The target is a restriction endonuclease type IV Mrr domain-containing protein from an unclassified Caldivirga.

Target sequence: MNVIDALLKLKVNLCDNERCVQRYLASLLGADVNVIINGYEVDVYGVGLAIEVKVNPRPYDGVGQAIALKRVLGISNVWLIHVFLRGYVNLSKHCGDLNLMLKGLDINYAVVSNDGLCLNGVLLK

Starting binder sequence: MSFLKFIVKFFDFLIKLLISIFGGGSNDPDSDANYNLTPEQKKFLFKFGKKFDDILDKLIDKEEQ

A model of the two together, with the target as the first chain:
């Protein structure tokens, strides 16, 4: 299953913490969870991708970590995934701000909540 | 917003430059220089990424005021 299909199937209300989201997403992808590489814990790793997951994040949380993942590991398919488990989020604005920040760095990103899904600046639901 | 975007792009450039220097002095950011990194150099670069996120967070707080 690819990342887009996994995010469309992800039901965030089944999780109450970041580790749960990481395990759930890794299970959908057939990837490994919490892999330690040179003293750094990669949240979801394998099948040609590396994913940094942030739950209830501040607006640009994880951008530096995602860049480091991409450059140090030399992997083309790097994702930053922001997940909001509870509360109101302006999904379109948050996703747009990330798009502006990450444009041109060849890093994929998503924002997921109970209310919807936005990928690479495009609201999907 | 343009200032934060510039800072992020500058950080990306810095990480690529450091990898090139650590990995054998290549100026080609698309080279396999990351294969030449020691575990200690990789650990440093990962920590640098975490530190950059702290800096971004502080800059965002300042901009909101």
């Amino acid at each position: 299953m690819n990342v887009i299909d996994a995010l469309l199937k992800l039901k965030v209300n089944l999780c109450d913490n970041e580790r749960c989201v990481q395990r759930y997403l890794a299970s959908l992808l057939g990837a490994d969870v919490n892999v330690i590489i040179n003293g750094y814990e990669v949240d979801v790793y394998g099948v040609g991708l590396a994913i940094e997951v942030k739950v209830n994040p501040r607006p640009y949380d994880g951008v530096g970590q995602a860049i480091a993942l991409k450059r140090v590991l030399g992997i083309s398919n790097v994702w930053l995934i922001h997940v909001f488990l509870r509360g109101y989020v302006n999904l379109s604005k948050h996703c747009g701000d990330l798009n502006l920040m990450l444009k041109g760095l060849d890093i994929n990103y998503a924002v997921v909540s109970n209310d919807g899904l936005c990928l690479n600046g495009v609201l999907l639901k | 917003m343009s200032f934060l975007k510039f800072i992020v792009k500058f950080f990306d450039f810095l990480i690529k430059l450091l990898i090139s220097i650590f990995g054998g002095g290549s100026n080609d950011p698309d080279s396999d220089a990351n294969y030449n990194l020691t575990p200690e150099q990789k650990k440093f670069l990962f920590k640098f990424g975490k530190k950059f996120d702290d800096i971004l967070d502080k800059l965002i707080d300042k901009e909101e005021q």

All structures and outcomes here are computed predictions, and none is a laboratory measurement.

## Candidate 1: positions 11, 15 and 50

In this candidate, Phe11→Pro, Ile15→Thr and Lys50→Met are predicted to make the binder far less sticky toward the target. In the binder's first helix, Phe11 rests on target Gly64 and Ile67, and Ile15 on Ala68 and Arg71. Lys50, in the second helix, meets target Gln65. No reliable bound arrangement emerges afterward. Proline disrupts helices and threonine offers less nonpolar surface, so either could contribute.

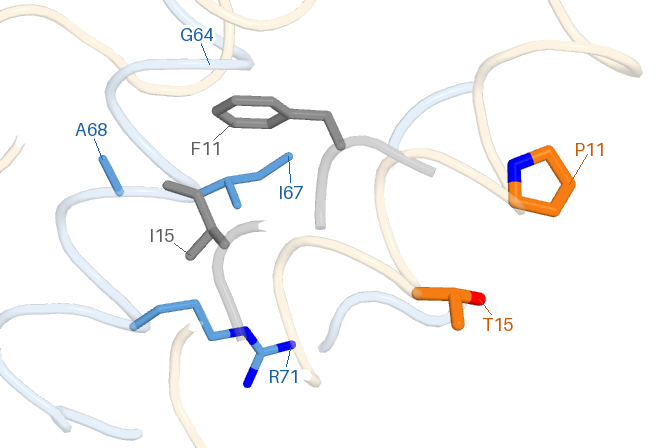
Phe11→Pro and Ile15→Thr are overlaid on the parent's pose near target Gly64, Ile67, Ala68 and Arg71, with old side chains gray, new ones orange and target residues blue. Only one of the repeated predictions is pictured each time, with dashes for its possible hydrogen bonds; some don't hold up in repeat predictions, and the text doesn't count them.

## Candidate 2: positions 42, 53 and 57

Here Lys42→Val, Asp53→Ile and Asp57→Glu sharply lower predicted binding, leaving the placement uncertain. All lie in the second helix, where Lys42 contacts target Asn38 and Val72, and Asp57 forms a salt bridge with target Arg58. Binder Asp53 hydrogen-bonds to the target backbone from Gly62 through Gln65, and to the Gln65 side chain. Aspartate suits the exposed backbone NH groups at the start of a helix, whereas isoleucine's side chain cannot accept hydrogen bonds.

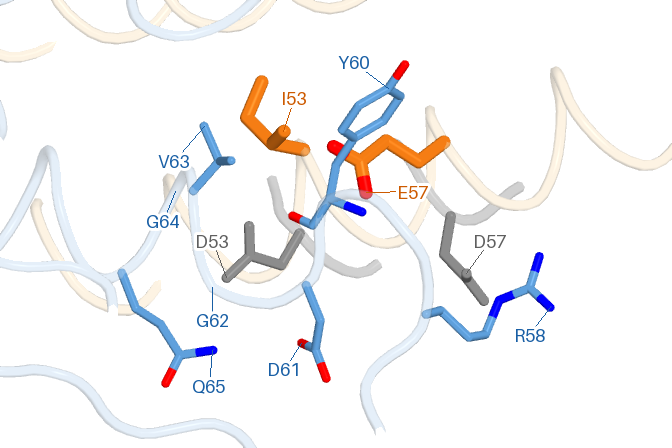
Asp53→Ile and Asp57→Glu are overlaid on the parent's pose beside target Arg58 and Tyr60 through Gln65.

## Candidate 3: positions 5, 50 and 53

Computed for Lys5→Arg, Lys50→Val and Asp53→Ala: much weaker binding, with no dependable pose. In the parent sequence, Lys5 only grazes target Leu100 and Met101, while Lys50 lies against Gln65. Alanine is small and favors helices, so crowding at 53 is an unlikely explanation. The missing aspartate hydrogen bonds are more plausible, although the other substitutions may share the blame.

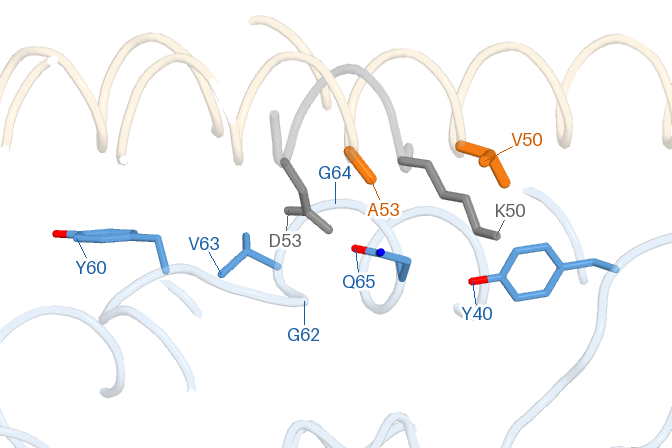
Asp53→Ala and Lys50→Val appear with target Tyr40, Tyr60 and Gly62 through Gln65.

## Candidate 4: positions 53 and 56

Asp53→Met with Leu56→Trp renders the modelled binder far less sticky, and it finds no convincing position. Methionine cannot reproduce aspartate's hydrogen bonding, and tryptophan adds considerable bulk where Leu56 touches target Val63. Isoleucine, alanine and methionine at 53 all accompany large losses, which suggests that this site needs its polar group.

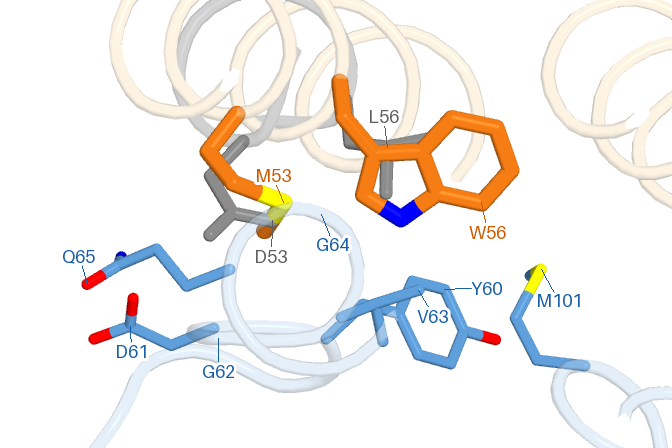
Asp53→Met and Leu56→Trp are overlaid on the parent's pose near target Tyr60 through Gln65 and Met101.

## Candidate 5: positions 46 and 57

Here Phe46→Trp and Asp57→Thr lower predicted binding. Binder Phe46 sits in a hydrophobic patch formed by target Tyr40, Ala68, Leu69, Val72 and Leu73. Tryptophan gains a backbone hydrogen bond with Tyr40 and reaches Gln65, but loses Leu69, Val72 and Leu73, perhaps because it is too large to settle there. Neutral Thr57 also gives up the salt bridge to target Arg58.

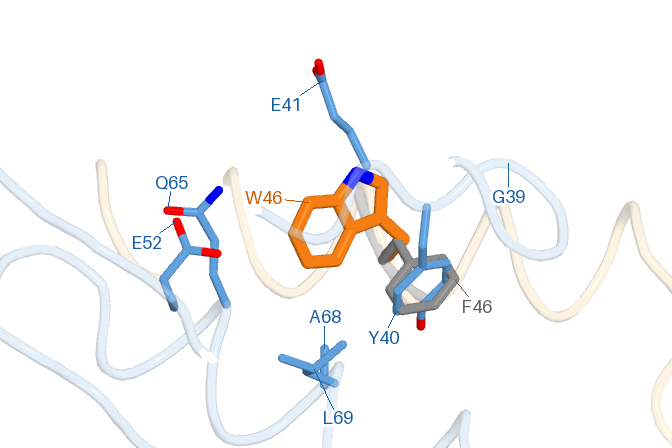
Phe46→Trp is shown with target residues including Tyr40, Gln65, Ala68 and Leu69.

## Candidate 6: positions 4 and 5

Computed for Leu4→Phe and Lys5→Glu: tighter binding to the target. Near the start of the first helix, Phe4 keeps leucine's partners, target Tyr60 and Met101, and its broad ring may cover them better. Glu5, like the lysine, only brushes target Leu100 and Met101. Binder Lys9 gains contact with target Leu105, while Met1 leaves target Tyr60 and Asp97. Neither substitution can be credited alone, and both enter the parent sequence.

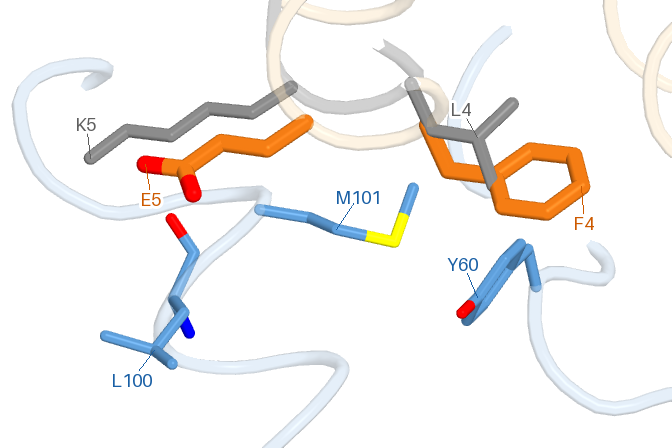
Leu4→Phe and Lys5→Glu appear beside target Tyr60, Leu100 and Met101.

## Candidate 7: positions 45 and 61

In the binder's second helix, Leu45→Lys and Asp61→Asn bring a steep drop in predicted stickiness, with no trustworthy pose. Lysine puts a charge where leucine lies against nonpolar target Val72. Asparagine removes the charge with which binder Asp61 pairs with target Arg58. Either mismatch could account for the drop.

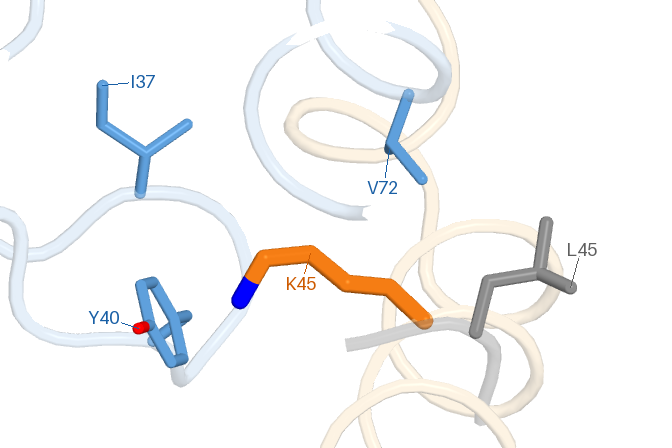
Leu45→Lys is overlaid on the parent's pose near target Ile37, Tyr40 and Val72.

## Candidate 8: positions 9 and 12

Here Lys9→Arg and Asp12→Gly are expected to lower binding. Binder Lys9 hydrogen-bonds to the backbone of target Lys103 and touches Leu105, while arginine bonds to the Leu100 backbone instead. Gly12 loses aspartate's salt bridge to target Arg71 and most of its contact with Ile67 and Leu105. Glycine also tends to loosen helices, making it the likelier cause.

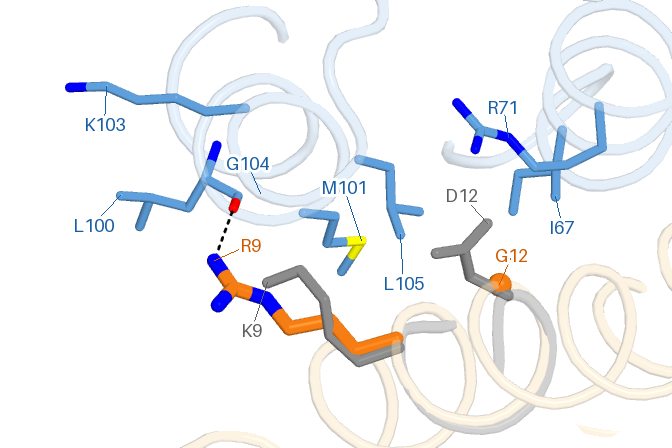
Lys9→Arg and Asp12→Gly are shown with target residues including Ile67, Arg71, Leu100, Lys103 and Leu105.

## Candidate 9: positions 8 and 9

Computed for Val8→Leu and Lys9→Asp: weaker binding to the target. Leu8 retains valine's contacts with target Val63 and Met101. The short, negative Asp9 cannot donate lysine's hydrogen bond to the target Lys103 backbone, and it scarcely reaches Leu105. Binder Asp57 also packs less against target Arg58. The charge reversal may matter, but its effect is not isolated.

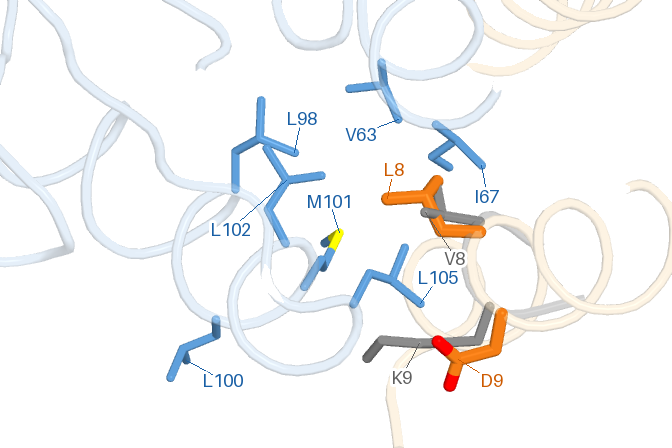
Val8→Leu and Lys9→Asp appear near target residues including Val63, Met101 and Leu105.

## Candidate 10: positions 8 and 36

Val8→Ile and Asn36→Gly leave the binder about as sticky as before in the prediction, and the parent sequence is kept. Ile8 holds target Val63 but loses Met101, and loop position 36 has no lasting target contact with either residue. Binder Phe4 also loses Met101, and Lys9 releases target Lys103 and Leu105. These contacts therefore seem dispensable in this setting.

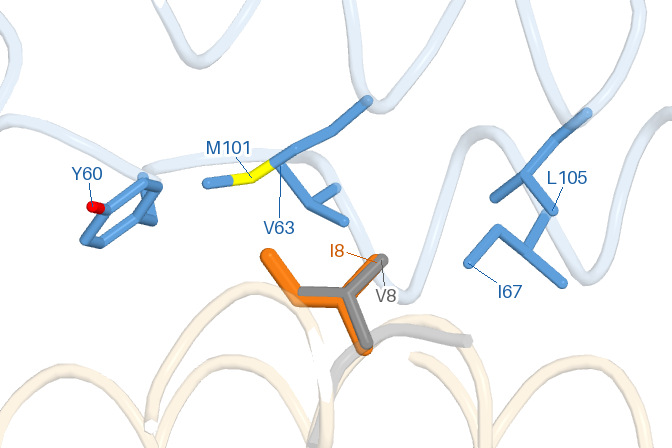
Val8→Ile is shown among target Tyr60, Val63, Ile67, Met101 and Leu105.

## Candidate 11: positions 2, 46 and 47

Here Ser2→Asn, Phe46→Leu and Lys47→Asp raise predicted binding. Leu46 keeps the whole patch of target Tyr40, Ala68, Leu69, Val72 and Leu73, so an aromatic ring appears unnecessary. Asn2 now skims target Leu100 and Met101, Asp47 skims Tyr40, and binder Lys43 gains packing against target Gly39 and Tyr40. The smaller leucine may let the second helix settle closer, though the credit cannot be divided. All three substitutions join the parent sequence.

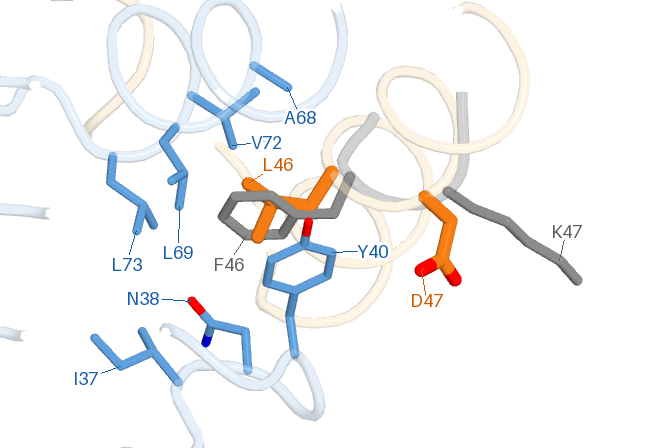
Phe46→Leu and Lys47→Asp appear with target residues including Tyr40, Ala68, Leu69, Val72 and Leu73.

## Candidate 12: positions 5, 8 and 11

Computed for Glu5→Asn, Val8→Thr and Phe11→Lys: far weaker binding, without a reliable pose. In the parent, Glu5 now rests on target Leu100, Val8 on Val63 and Met101, and Phe11 on Gly64 and Ile67. Threonine brings a hydroxyl and lysine a charge to this largely nonpolar surface, where both are probably costly to bury.

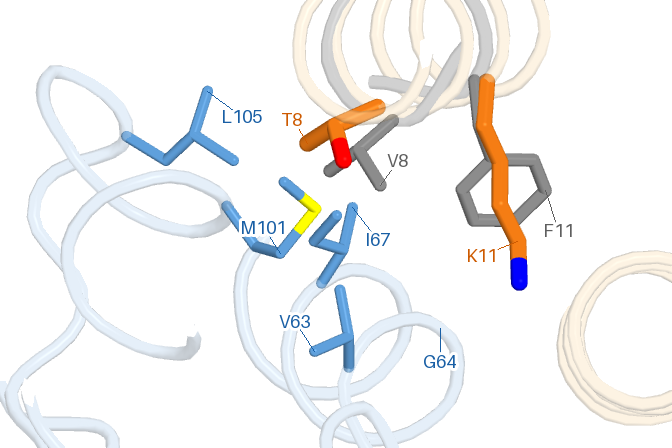
Val8→Thr and Phe11→Lys are overlaid on the parent's pose near target Val63, Gly64, Ile67, Met101 and Leu105.

## Candidate 13: positions 2 and 39

With Asn2→Phe and Pro39→Asp, the binder is predicted to be less sticky. Phe2, in the opening loop, finds no consistent partner. Asp39, in the second helix, replaces proline's packing against target Asn38 with a hydrogen bond, while binder Lys43 loses target Tyr40. The contacts do not clearly explain the decline, but a new hydrogen bond evidently guarantees no gain.

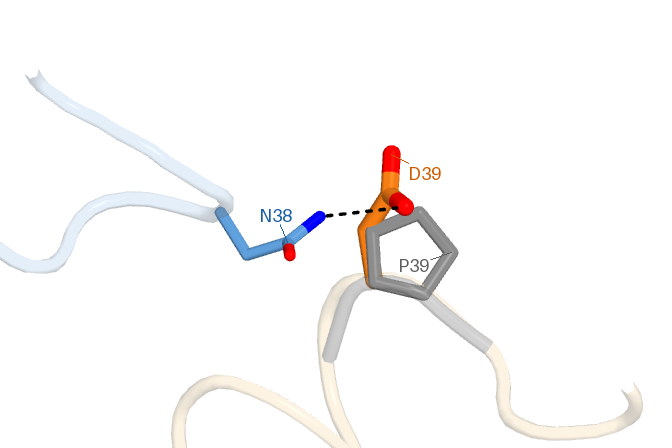
Pro39→Asp is shown beside target Asn38.

## Candidate 14: positions 43, 46 and 56

Here Lys43→Leu, Leu46→Met and Leu56→Ile lower modelled binding. Leu43 still meets target Gly39 and Tyr40, and Met46 covers the same patch as leucine. Ile56 even firms up a marginal contact with target Tyr60. Elsewhere, binder Glu5 moves from target Leu100 to Met101, and Lys9 loses its partners, as it does harmlessly in candidate 10. The contacts leave this result unexplained.

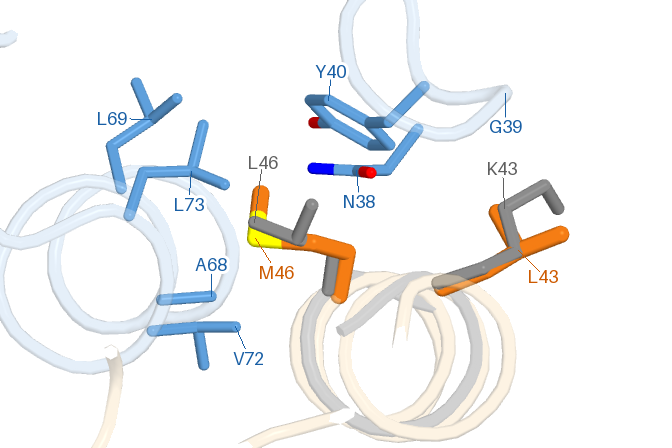
Leu46→Met and Lys43→Leu appear with target residues including Gly39, Tyr40, Leu69 and Val72.

## Candidate 15: positions 46 and 47

Computed for Leu46→Val and Asp47→Tyr: much weaker binding, with the placement unresolved. Valine is shorter than leucine and less suited to helices, so it may fail to fill the patch between target Tyr40 and Leu73. Tyrosine also adds a large ring where aspartate only grazes Tyr40, so valine may not be solely responsible.

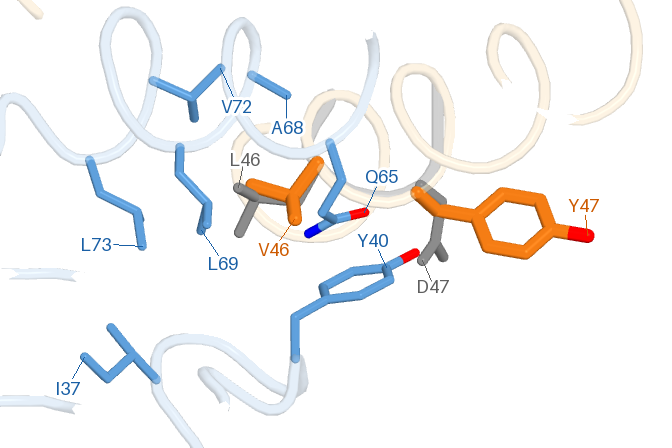
Leu46→Val and Asp47→Tyr are shown with target residues including Tyr40, Ala68, Leu69, Val72 and Leu73.

## Candidate 16: positions 5 and 52

Glu5→Lys and Phe52→Tyr render the binder far less sticky in the prediction, and its pose shifts. Position 5 loses target Leu100, and position 52 loses Gly64. Binder Phe4 parts from target Met101, and Lys9 from Lys103 and Leu105. Because the starting binder docks with Lys5, suspicion falls more on tyrosine's hydroxyl, which may be hard to accommodate near Gly64.

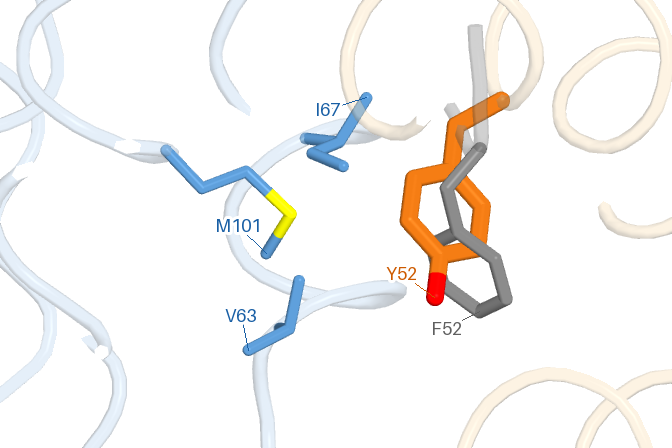
Phe52→Tyr is shown with the parent overlaid on the new pose, near target Val63, Ile67 and Met101.

## What the predictions favor

The best design overall is candidate 11, which carries Ser2→Asn, Leu4→Phe, Lys5→Glu, Phe46→Leu and Lys47→Asp. It is predicted to bind more tightly than the starting binder, with a confidently modelled interface.

Final binder sequence: MNFFEFIVKFFDFLIKLLISIFGGGSNDPDSDANYNLTPEQKKFLLDFGKKFDDILDKLIDKEEQ

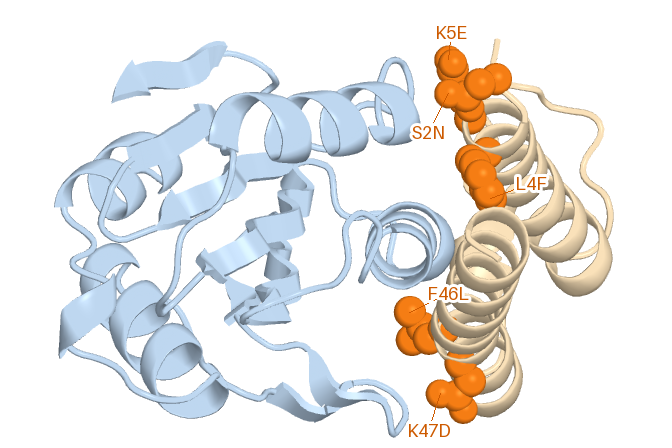
The final complex shows the target in pale blue and the binder in pale orange, with side chains that differ from the start as orange spheres.

The predictions favor nonpolar side chains along the target helix running from Val63 to Leu73. The binder's first helix supplies Phe11, Ile15 and Ile19, plus valine or isoleucine at 8, with Phe4 reaching target Tyr60 and Met101. The second supplies Leu45 against target Val72, Phe52 against Gly64, and Leu46 in the patch beside Tyr40. Phenylalanine also fits at 46, while candidates with tryptophan, methionine or valine there fare worse.

Acidic binder residues complete the favored interface: Asp53 at the target's Gly62–Gln65 backbone, Asp12 against Arg71, and Asp57 and Asp61 against Arg58. Although every candidate combines substitutions, the predictions argue against nonpolar residues at 53, neutralizing those salt bridges, placing proline or glycine within the first helix, and bringing charges or hydroxyls into the nonpolar contacts at 8, 11, 45 and 52.